# Nanobody design against a DUF1902 domain-containing protein

The target was a DUF1902 domain-containing protein from unclassified Candidatus Omnitrophota.

Target sequence: MGDKGGFMKIGGKSVTIFKMKNRKGYAAICDDHLTEGITQNQAIDRMEKAVNRTMKKLLRQKKN

Starting nanobody, numbered sequentially along the chain: QVQLVESGGGLVQPGGSLRLSCAASGSVSDFDLMGWYRQAPGEQRESVASMVDEDNLKYADSVKGRFTISRDNAKNTVALQMNSLKPEDTAVYYCHAVFYTWGRLKLYWGQGTQVTVSS

Backbone model:
């Protein structure tokens, strides 16, 4: 029903956020990126940074 | 340490069905996440479905209502039931999983299995 079951997006890419089972905090996964945080927002913020670094690297490679 | 083994791919006509399976070996804990990506030639890899548990499932909009991710009774094994297959579902399907191993959370990938939907 509704919004349940859809992926969150960062930079057009699907992201899954989940509570870690064996330690306090949250994780996010997107492609080959796996980030952690004490809060969901921290895990997401770290994921945004990881995705942005990959996008910037790809743009530099295309210019070369 | 952890290996993901995929099975169930193949060639099928439009409208057909396939069931993919992914089993994790070498794991000593339950998975934190297991799921499926796919990649067609010349395209970026995309998420298809993921499971954290039976109450926390995600699907790409393009497969909702046609694909179902489920846990099998075997430890750390998930399946992807793919119904009403379309030519645009043609891709290599990769299982991926997150496990807590050796004091850290780690991401693993399967080898991929080809799904081809063609007349």
């Amino acid at each position: 029903m509704g919004d349940k079951g859809g992926f969150m997006k960062i930079g057009g890419k699907s992201v899954t956020i989940f509570k870690m089972k064996n330690r306090k905090g949250y994780a996010a996964i997107c492609d080959d990126h796996l980030t952690e945080g004490i809060t969901q927002n921290q895990a997401i913020d770290r994921m945004e940074k990881a995705v942005n670094r990959t996008m910037k690297k790809l743009l530099r490679q295309k210019k070369n | 340490q952890v290996q993901l083994v995929e099975s169930g791919g193949g060639l099928v006509q439009p409208g057909g069905s396939l069931r993919l399976s992914c089993a994790a070996s070498g794991s000593v804990s339950d998975f934190d996440l297991m799921g499926w990506y796919r990649q067609a030639p010349g395209e970026q890899r995309e998420s298809v479905a993921s499971m954290v548990d039976e109450d926390n499932l995600k699907y790409a909009d393009s497969v909702k209502g046609r694909f179902t991710i489920s846990r099998d009774n075997a430890k750390n094994t998930v399946a992807l039931q793919m119904n009403s297959l379309k030519p645009e579902d043609t891709a290599v399907y990769y299982c991926h999983a997150v496990f807590y191993t050796w004091g850290r959370l780690k991401l693993y990938w399967g080898q991929g299995t080809q799904v081809t939907v063609s007349s």

All structures and outcomes described here were computed predictions, not measurements.

## 1. D32T and L33I

With D32T and L33I in CDR1, predicted affinity fell sharply from that of the starting design, which remained the current lead. Asp32 had hydrogen-bonded to the backbone of target Lys21, whereas Thr32 touched only target Phe18, and Ile33 lost target Thr16. Binder Asp30 and Phe31 also lost their bonds to Lys21. Two adjacent β-branched residues may have distorted the loop.

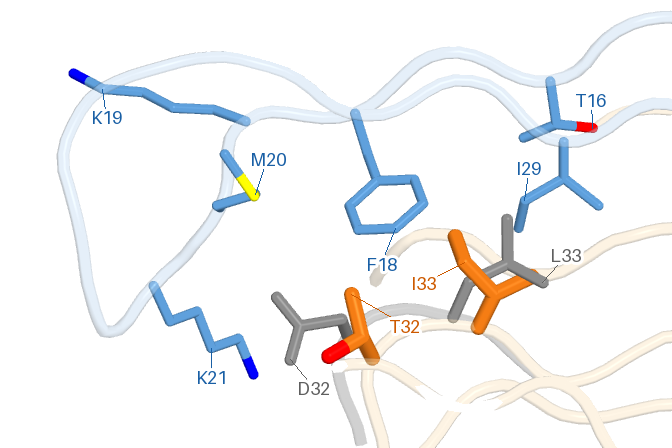
D32T and L33I, with old side chains gray, new ones orange and target residues, including Thr16, Phe18 and Lys21, blue. In every panel, a dashed line is a polar contact in that particular model; the description keeps to bonds found in a majority of the models.

## 2. L57N, Y59L and L105R

With L57N and Y59L in CDR2 and L105R in CDR3, modelled binding deteriorated versus the current lead. Arg105 formed a salt bridge with target Glu36, but gave up leucine's packing on target Phe18 and brought a positive charge near target Arg23. Leu59 lost tyrosine's backbone hydrogen bond to target Gly5, while position 57 stayed peripheral. Either loss could have outweighed the salt bridge.

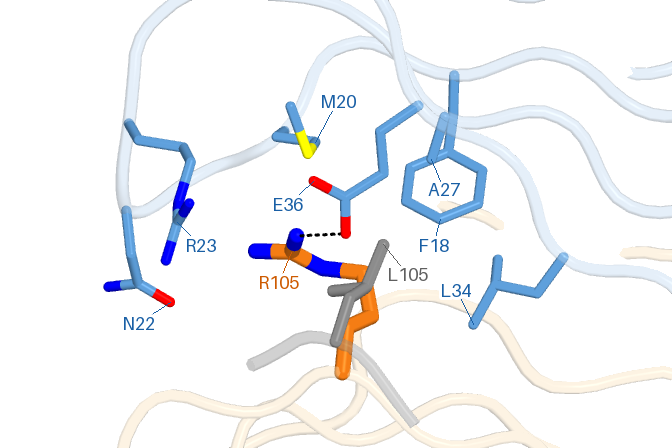
L105R with target Phe18, Met20, Arg23, Leu34 and Glu36.

## 3. S50H, L57V and L107R

The S50H, L57V and L107R variant was modelled as a much weaker binder than the current lead. In CDR2, His50 kept the hydrogen bond to target Thr16, and Val57 gained a backbone bond to target Asp3. In CDR3, Arg107 left target Ile29 and Asp32 and bonded to the backbone of target Asp31, which binder Tyr37 released. That rearrangement may have cost more than CDR2 gained.

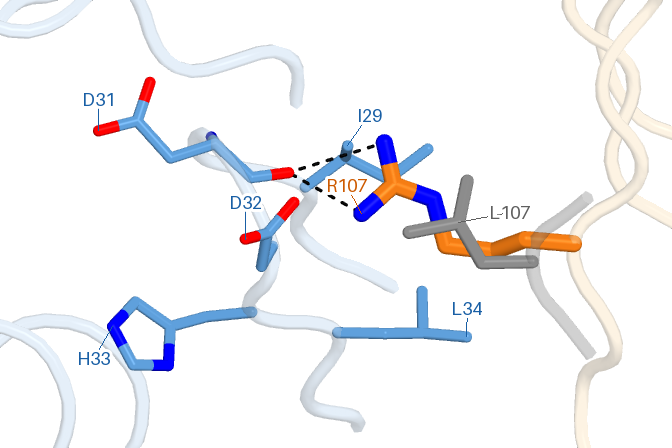
L107R with target Ile29, Asp31, Asp32 and Leu34.

## 4. L33F, K58R and Y100K

Judged against the current lead, L33F, K58R and Y100K greatly diminished predicted binding. Phe33 touched the same residues as leucine, and Arg58 in CDR2 gained a salt bridge with target Asp3. Lys100 in CDR3, however, lost tyrosine's packing on target Asn22 and Arg23. That loss and the added bulk at position 33 were both plausible causes.

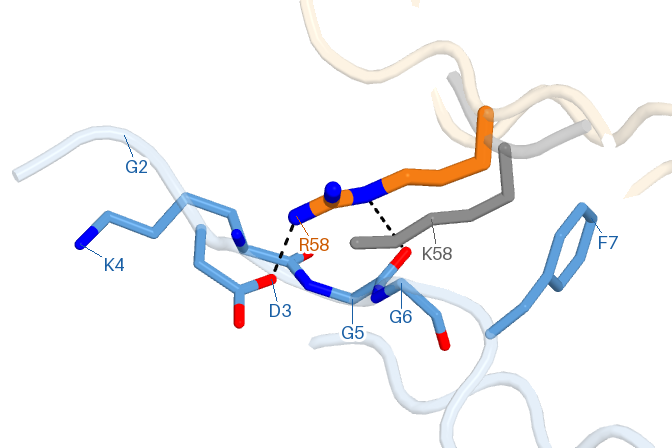
K58R with the target stretch from Gly2 to Phe7.

## 5. L105W

L105W alone gave a worse predicted binder than the current lead. The indole kept leucine's contacts with target Phe18, Met20 and Leu34, reached Ala27 and hydrogen-bonded to Glu36. However, binder Phe31 and Asp32 lost their hydrogen bonds to target Lys21, suggesting that in this background the larger ring fitted at CDR1's expense.

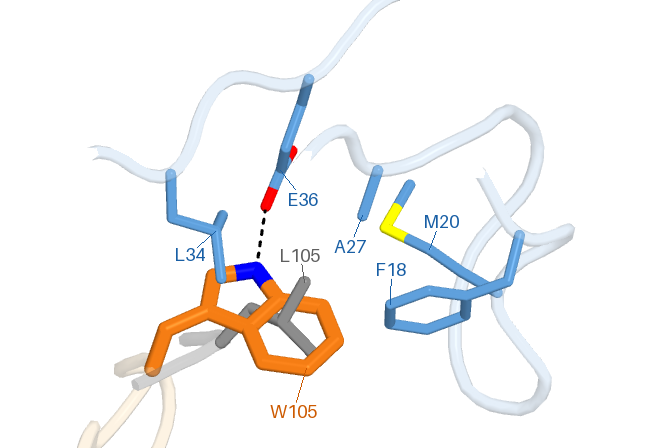
L105W with target Phe18, Met20, Ala27, Leu34 and Glu36.

## 6. D30E

Following D30E in CDR1, predicted affinity stayed near that of the current lead, and the mutation was not kept. Asp30 had formed a salt bridge with target Lys21, which the longer glutamate only grazed. The bridge therefore seemed to contribute little.

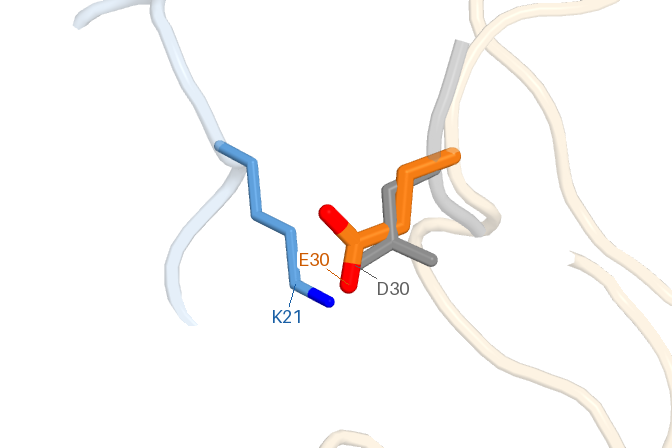
D30E with target Lys21.

## 7. S50T and Y59K

With S50T and Y59K in CDR2, computed binding held steady, and the current lead was retained. Thr50 preserved serine's hydroxyl, its hydrogen bond to target Thr16 and its packing on target Phe7. Lys59 kept the bond to target Gly5, a backbone interaction that apparently did not require tyrosine.

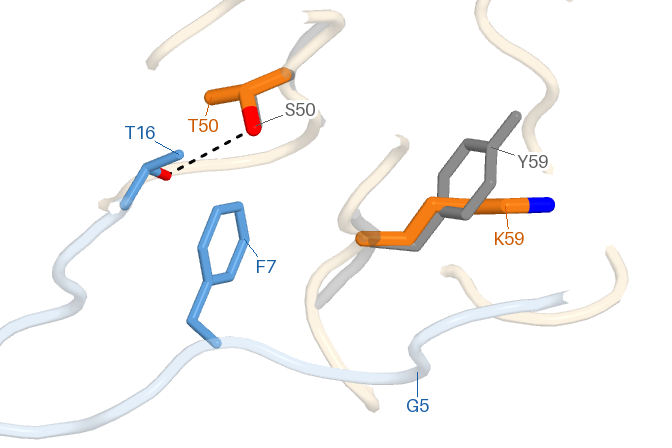
S50T and Y59K with target Gly5, Phe7 and Thr16.

## 8. D55W, Y59L and G103D

Modelled with the target, the D55W, Y59L and G103D variant appeared to bind more weakly than the current lead. Position 55 in CDR2 made no lasting contact before or after, and position 103 in CDR3 still only brushed target Arg23. Leu59 again lost the backbone bond to target Gly5, the most visible candidate for the decline.

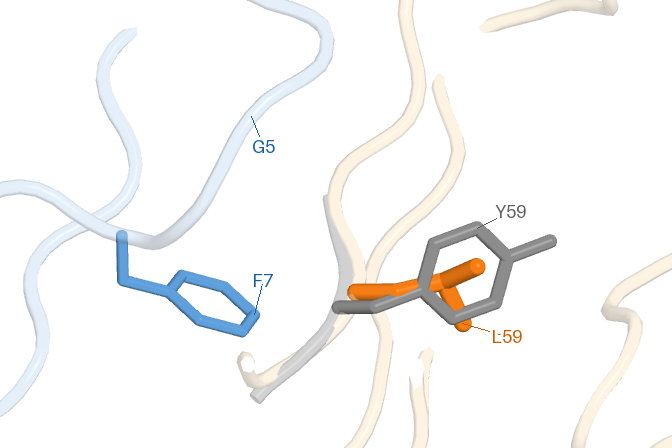
Y59L with target Gly5 and Phe7.

## 9. D32W and V52M

Compared with the current lead, D32W and V52M greatly reduced predicted binding. Trp32 lay against target Met20, Lys21 and Asn22, but lost aspartate's contact with Phe18 and its bond to the Lys21 backbone. Met52 in CDR2 added packing on Lys21. Framework Tyr37 and Gln44 lost target Asp31 and Lys13, respectively, so the larger side chains may have shifted the whole nanobody.

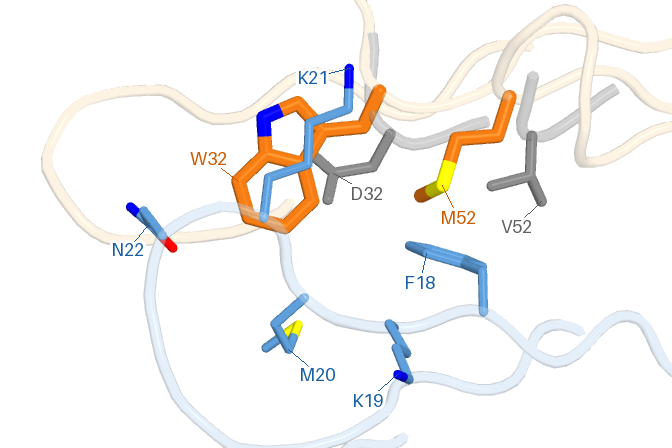
D32W and V52M with the target stretch from Phe18 to Asn22.

## 10. D32Q and K58T

D32Q with K58T gave a better predicted binder, which became the current lead. Gln32 kept aspartate's contacts, including the bond to the backbone of target Lys21, and also reached target Met20. A longer, neutral side chain may have suited this partly hydrophobic spot. Thr58 retained target Phe7 but lost Gly5, while framework Arg45 gained a salt bridge with target Asp31. Neither mutation was tested alone.

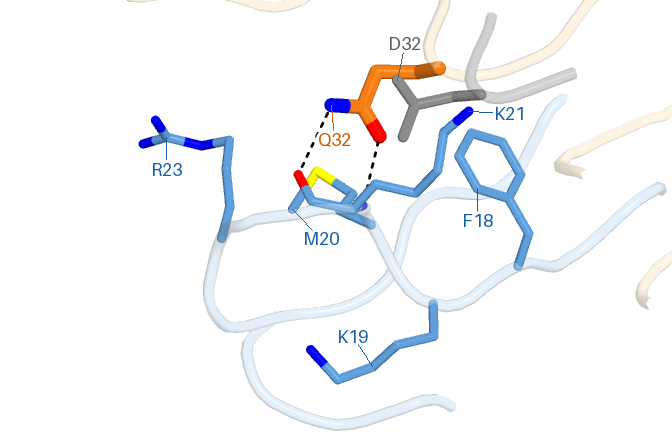
D32Q with target Phe18, Met20 and Lys21.

## 11. Y59I, V98H and L107K

After Y59I, V98H and L107K, predicted affinity dropped far below that of the current lead, and the nanobody could not be placed reliably on the target. Tyr59 had only grazed target Phe7, but Val98 and Leu107 in CDR3 had together covered target Ile29, Asp32 and Leu34. Polar replacements may have suited that largely hydrophobic patch poorly, though no dependable contacts were available to confirm this.

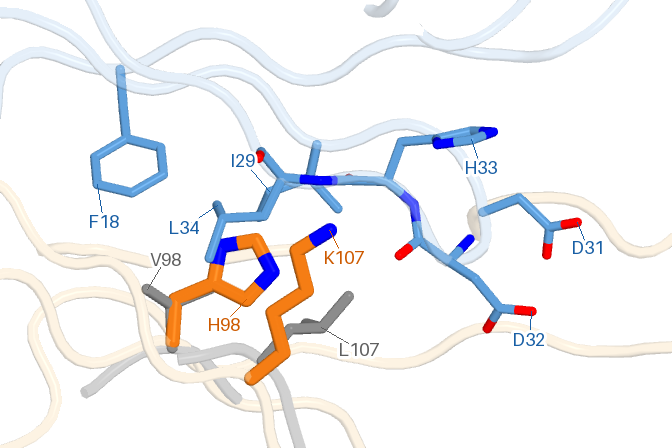
V98H and L107K laid onto the earlier design's pose, with target Ile29, Asp32 and Leu34.

## 12. L105W

When L105W was added to the design carrying Gln32 and Thr58, modelled binding improved, and this variant became the current lead. Leucine had touched target Met20, Leu34 and Glu36; tryptophan added Phe18, Ala27 and a hydrogen bond to Glu36. Framework Tyr37 moved from target Asp31 to Ser14 and Thr16.

Unlike in variant 5, CDR1 kept its bonds to target Lys21. The longer Gln32 may have accommodated the ring better than Asp32, although Thr58 also distinguished the two backgrounds.

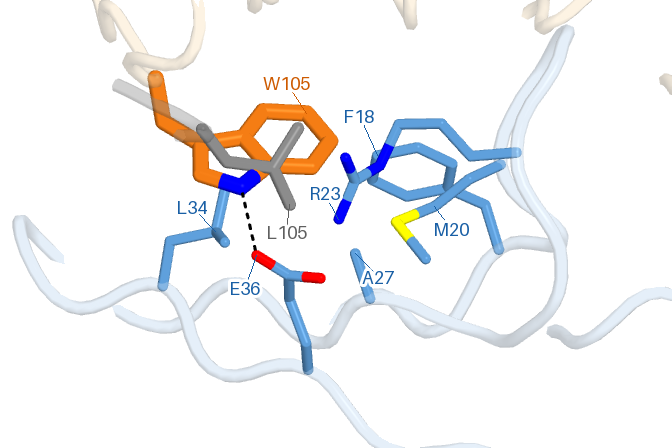
L105W with target Phe18, Met20, Arg23, Ala27, Leu34 and Glu36.

## 13. T58F, Y100R and L107Q

The T58F, Y100R and L107Q variant was modelled as a stronger binder and replaced the current lead. Thr58 had touched target Gly6 and Phe7, whereas Phe58 also covered Lys4, Gly5, Thr16 and Phe18. Arg100 lost tyrosine's hydrogen bond to target Arg23 but stayed against it despite their like charges, and formed a salt bridge with target Glu36. Gln107 exchanged packing on target Asp32 and Leu34 for a bond to the Asp31 backbone. The broad aromatic packing was a plausible source of the gain, but was not isolated.

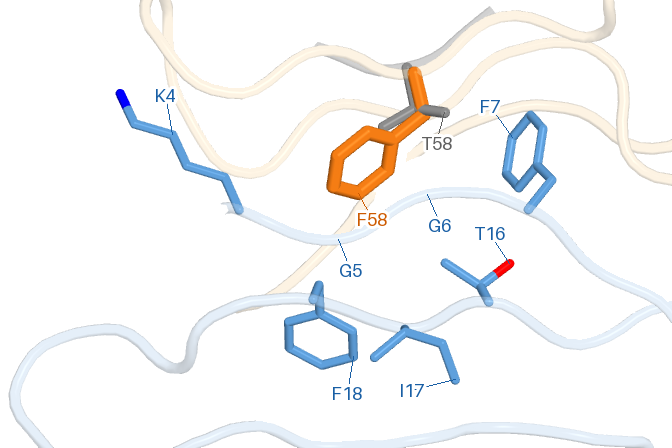
T58F with target Lys4 to Phe7 and Thr16 to Phe18.

## 14. Y59R

Judged against the current lead, Y59R diminished predicted binding. Both side chains only skimmed target Phe7, so direct contacts did not explain the result. Binder Leu33 lost target Thr16, and binder Val52 lost a backbone bond to target Lys21, hinting at an indirect effect on loop positioning.

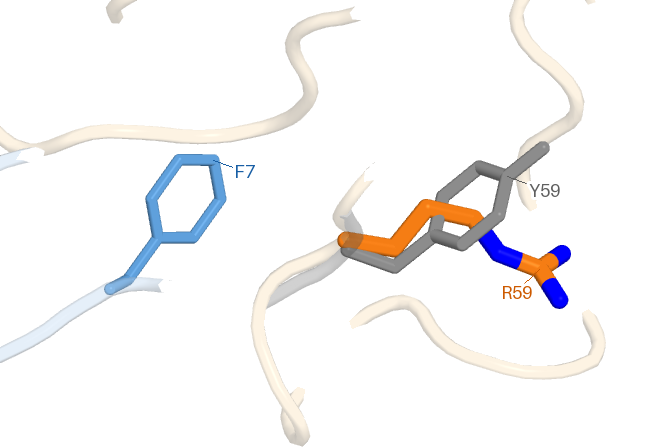
Y59R with target Phe7.

## 15. D55Y, F58V and Y59L

D55Y, F58V and Y59L gave a far worse predicted binder than the current lead. Val58 reached only target Gly6 and Phe7, giving up the rest of phenylalanine's footprint. Tyr55 gained a backbone bond to target Lys4 and Leu59 stayed marginal, while binder Gln32 and Val52 each lost a contact with target Lys21. The result fitted a role for the Phe58 ring, although Leu59 had also appeared in earlier unfavorable variants.

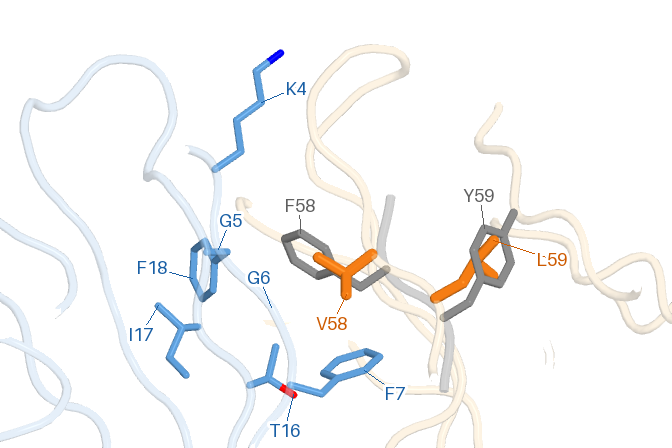
F58V and Y59L with target Lys4 to Phe7 and Thr16 to Phe18.

## 16. F31L, M34I and K106Y

Following F31L, M34I and K106Y, predicted affinity was maintained, and the current lead stood. Positions 34 in CDR1 and 106 in CDR3 had no stable target contact before or after. Leu31 lost phenylalanine's backbone bond to target Lys21, and binder Asp30 and Val52 lost their bonds to it too. These appeared dispensable here, where binder Gln32 still held Lys21.

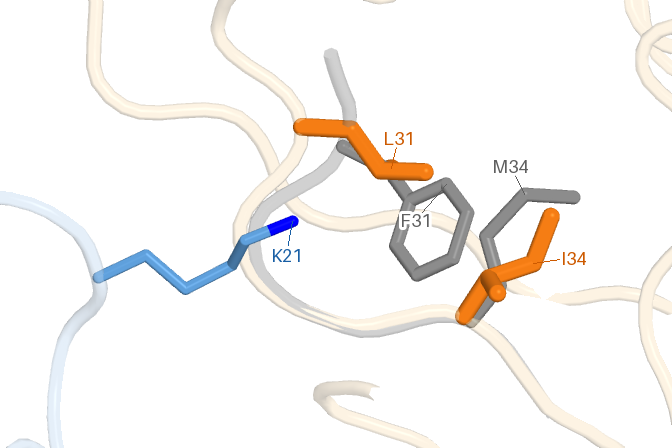
F31L and M34I with target Lys21.

## 17. R100H

With R100H, computed binding held steady versus the current lead, which kept Arg100. Histidine still rested on target Arg23, but shed both the like-charge pairing with it and the salt bridge to target Glu36. The two effects may have cancelled, or packing may have mattered more than charge.

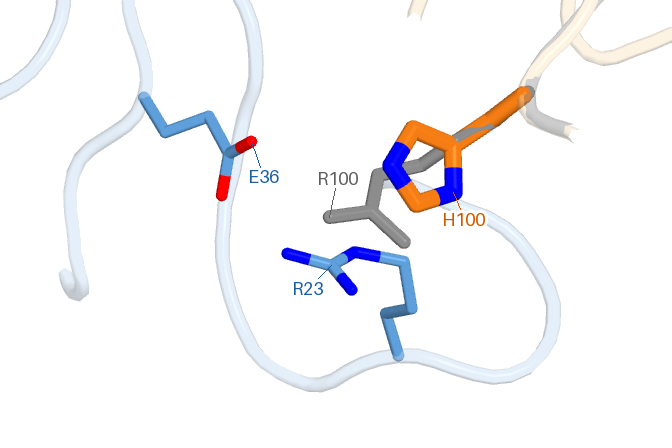
R100H with target Arg23 and Glu36.

## 18. L33F, D55A and Q107H

The L33F, D55A and Q107H variant was modelled as a much weaker binder than the current lead. Phe33 added target Ile29, and His107 kept the bond to the target Asp31 backbone while adding target Asp32 and His33. Ala55 lost a marginal contact with target Lys4, and binder Asn56 and Val52 let go of Lys4 and Lys21, respectively. The contacts did not clearly explain so large a drop, though Phe33, shared with variant 4, may have caused crowding.

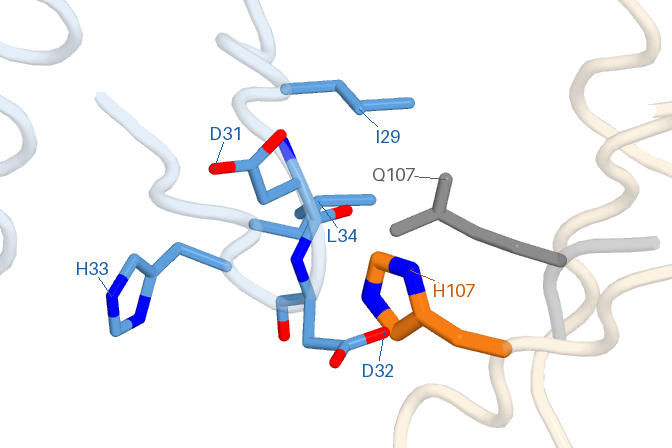
Q107H with target Ile29 and Asp31 to Leu34.

## 19. Y59F

Relative to the current lead, Y59F reduced predicted binding. Removing the hydroxyl left the glancing contact with target Phe7 unchanged, but binder Leu33 and Phe58 lost target Thr16, and binder Val52 lost its bond to target Lys21. The resemblance to Y59R suggested that tyrosine supported this interface indirectly.

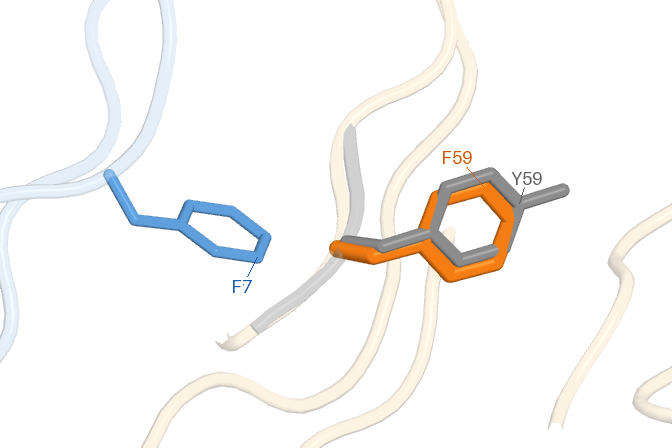
Y59F with target Phe7.

## Final design

Variant 13 was the best overall and was predicted to bind far better than the starting nanobody, with a confidently modelled interface. It carried D32Q, K58F (by way of Thr58), Y100R, L105W and L107Q.

Final sequence: QVQLVESGGGLVQPGGSLRLSCAASGSVSDFQLMGWYRQAPGEQRESVASMVDEDNLFYADSVKGRFTISRDNAKNTVALQMNSLKPEDTAVYYCHAVFRTWGRWKQYWGQGTQVTVSS

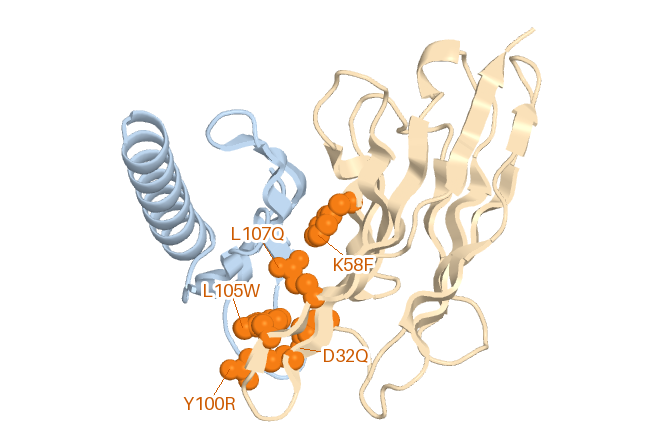
The final complex, with the target pale blue, the binder pale orange and side chains that differ from the start as orange spheres.

## What the target wants from a binder

The predictions favored hydrophobic coverage of the target's strands around Phe18. On the binder, that meant an aromatic ring at 58 spanning target Phe7, Thr16 and Phe18, and moderate aliphatic side chains at 33, 52 and 98. Tryptophan at 105 covered target Met20, Ala27 and Leu34 and bonded to Glu36, but helped only once Gln32 and Thr58 were in place.

Around this core, the favored design had glutamines at 32 and 107, hydrogen-bonded to the target backbone at Lys21 and Asp31. Binder position 100 accepted arginine or histidine against target Arg23. Salt bridges seemed less important, since those from binder positions 30 and 100 could each be lost with little predicted change.

The predictions argued against replacing binder Tyr59 in the final background, despite its slight contact. On the weaker evidence of combined mutations, they also disfavored threonine or tryptophan at 32, isoleucine or phenylalanine at 33, valine in place of Phe58, histidine at 98, and arginine or lysine at 107.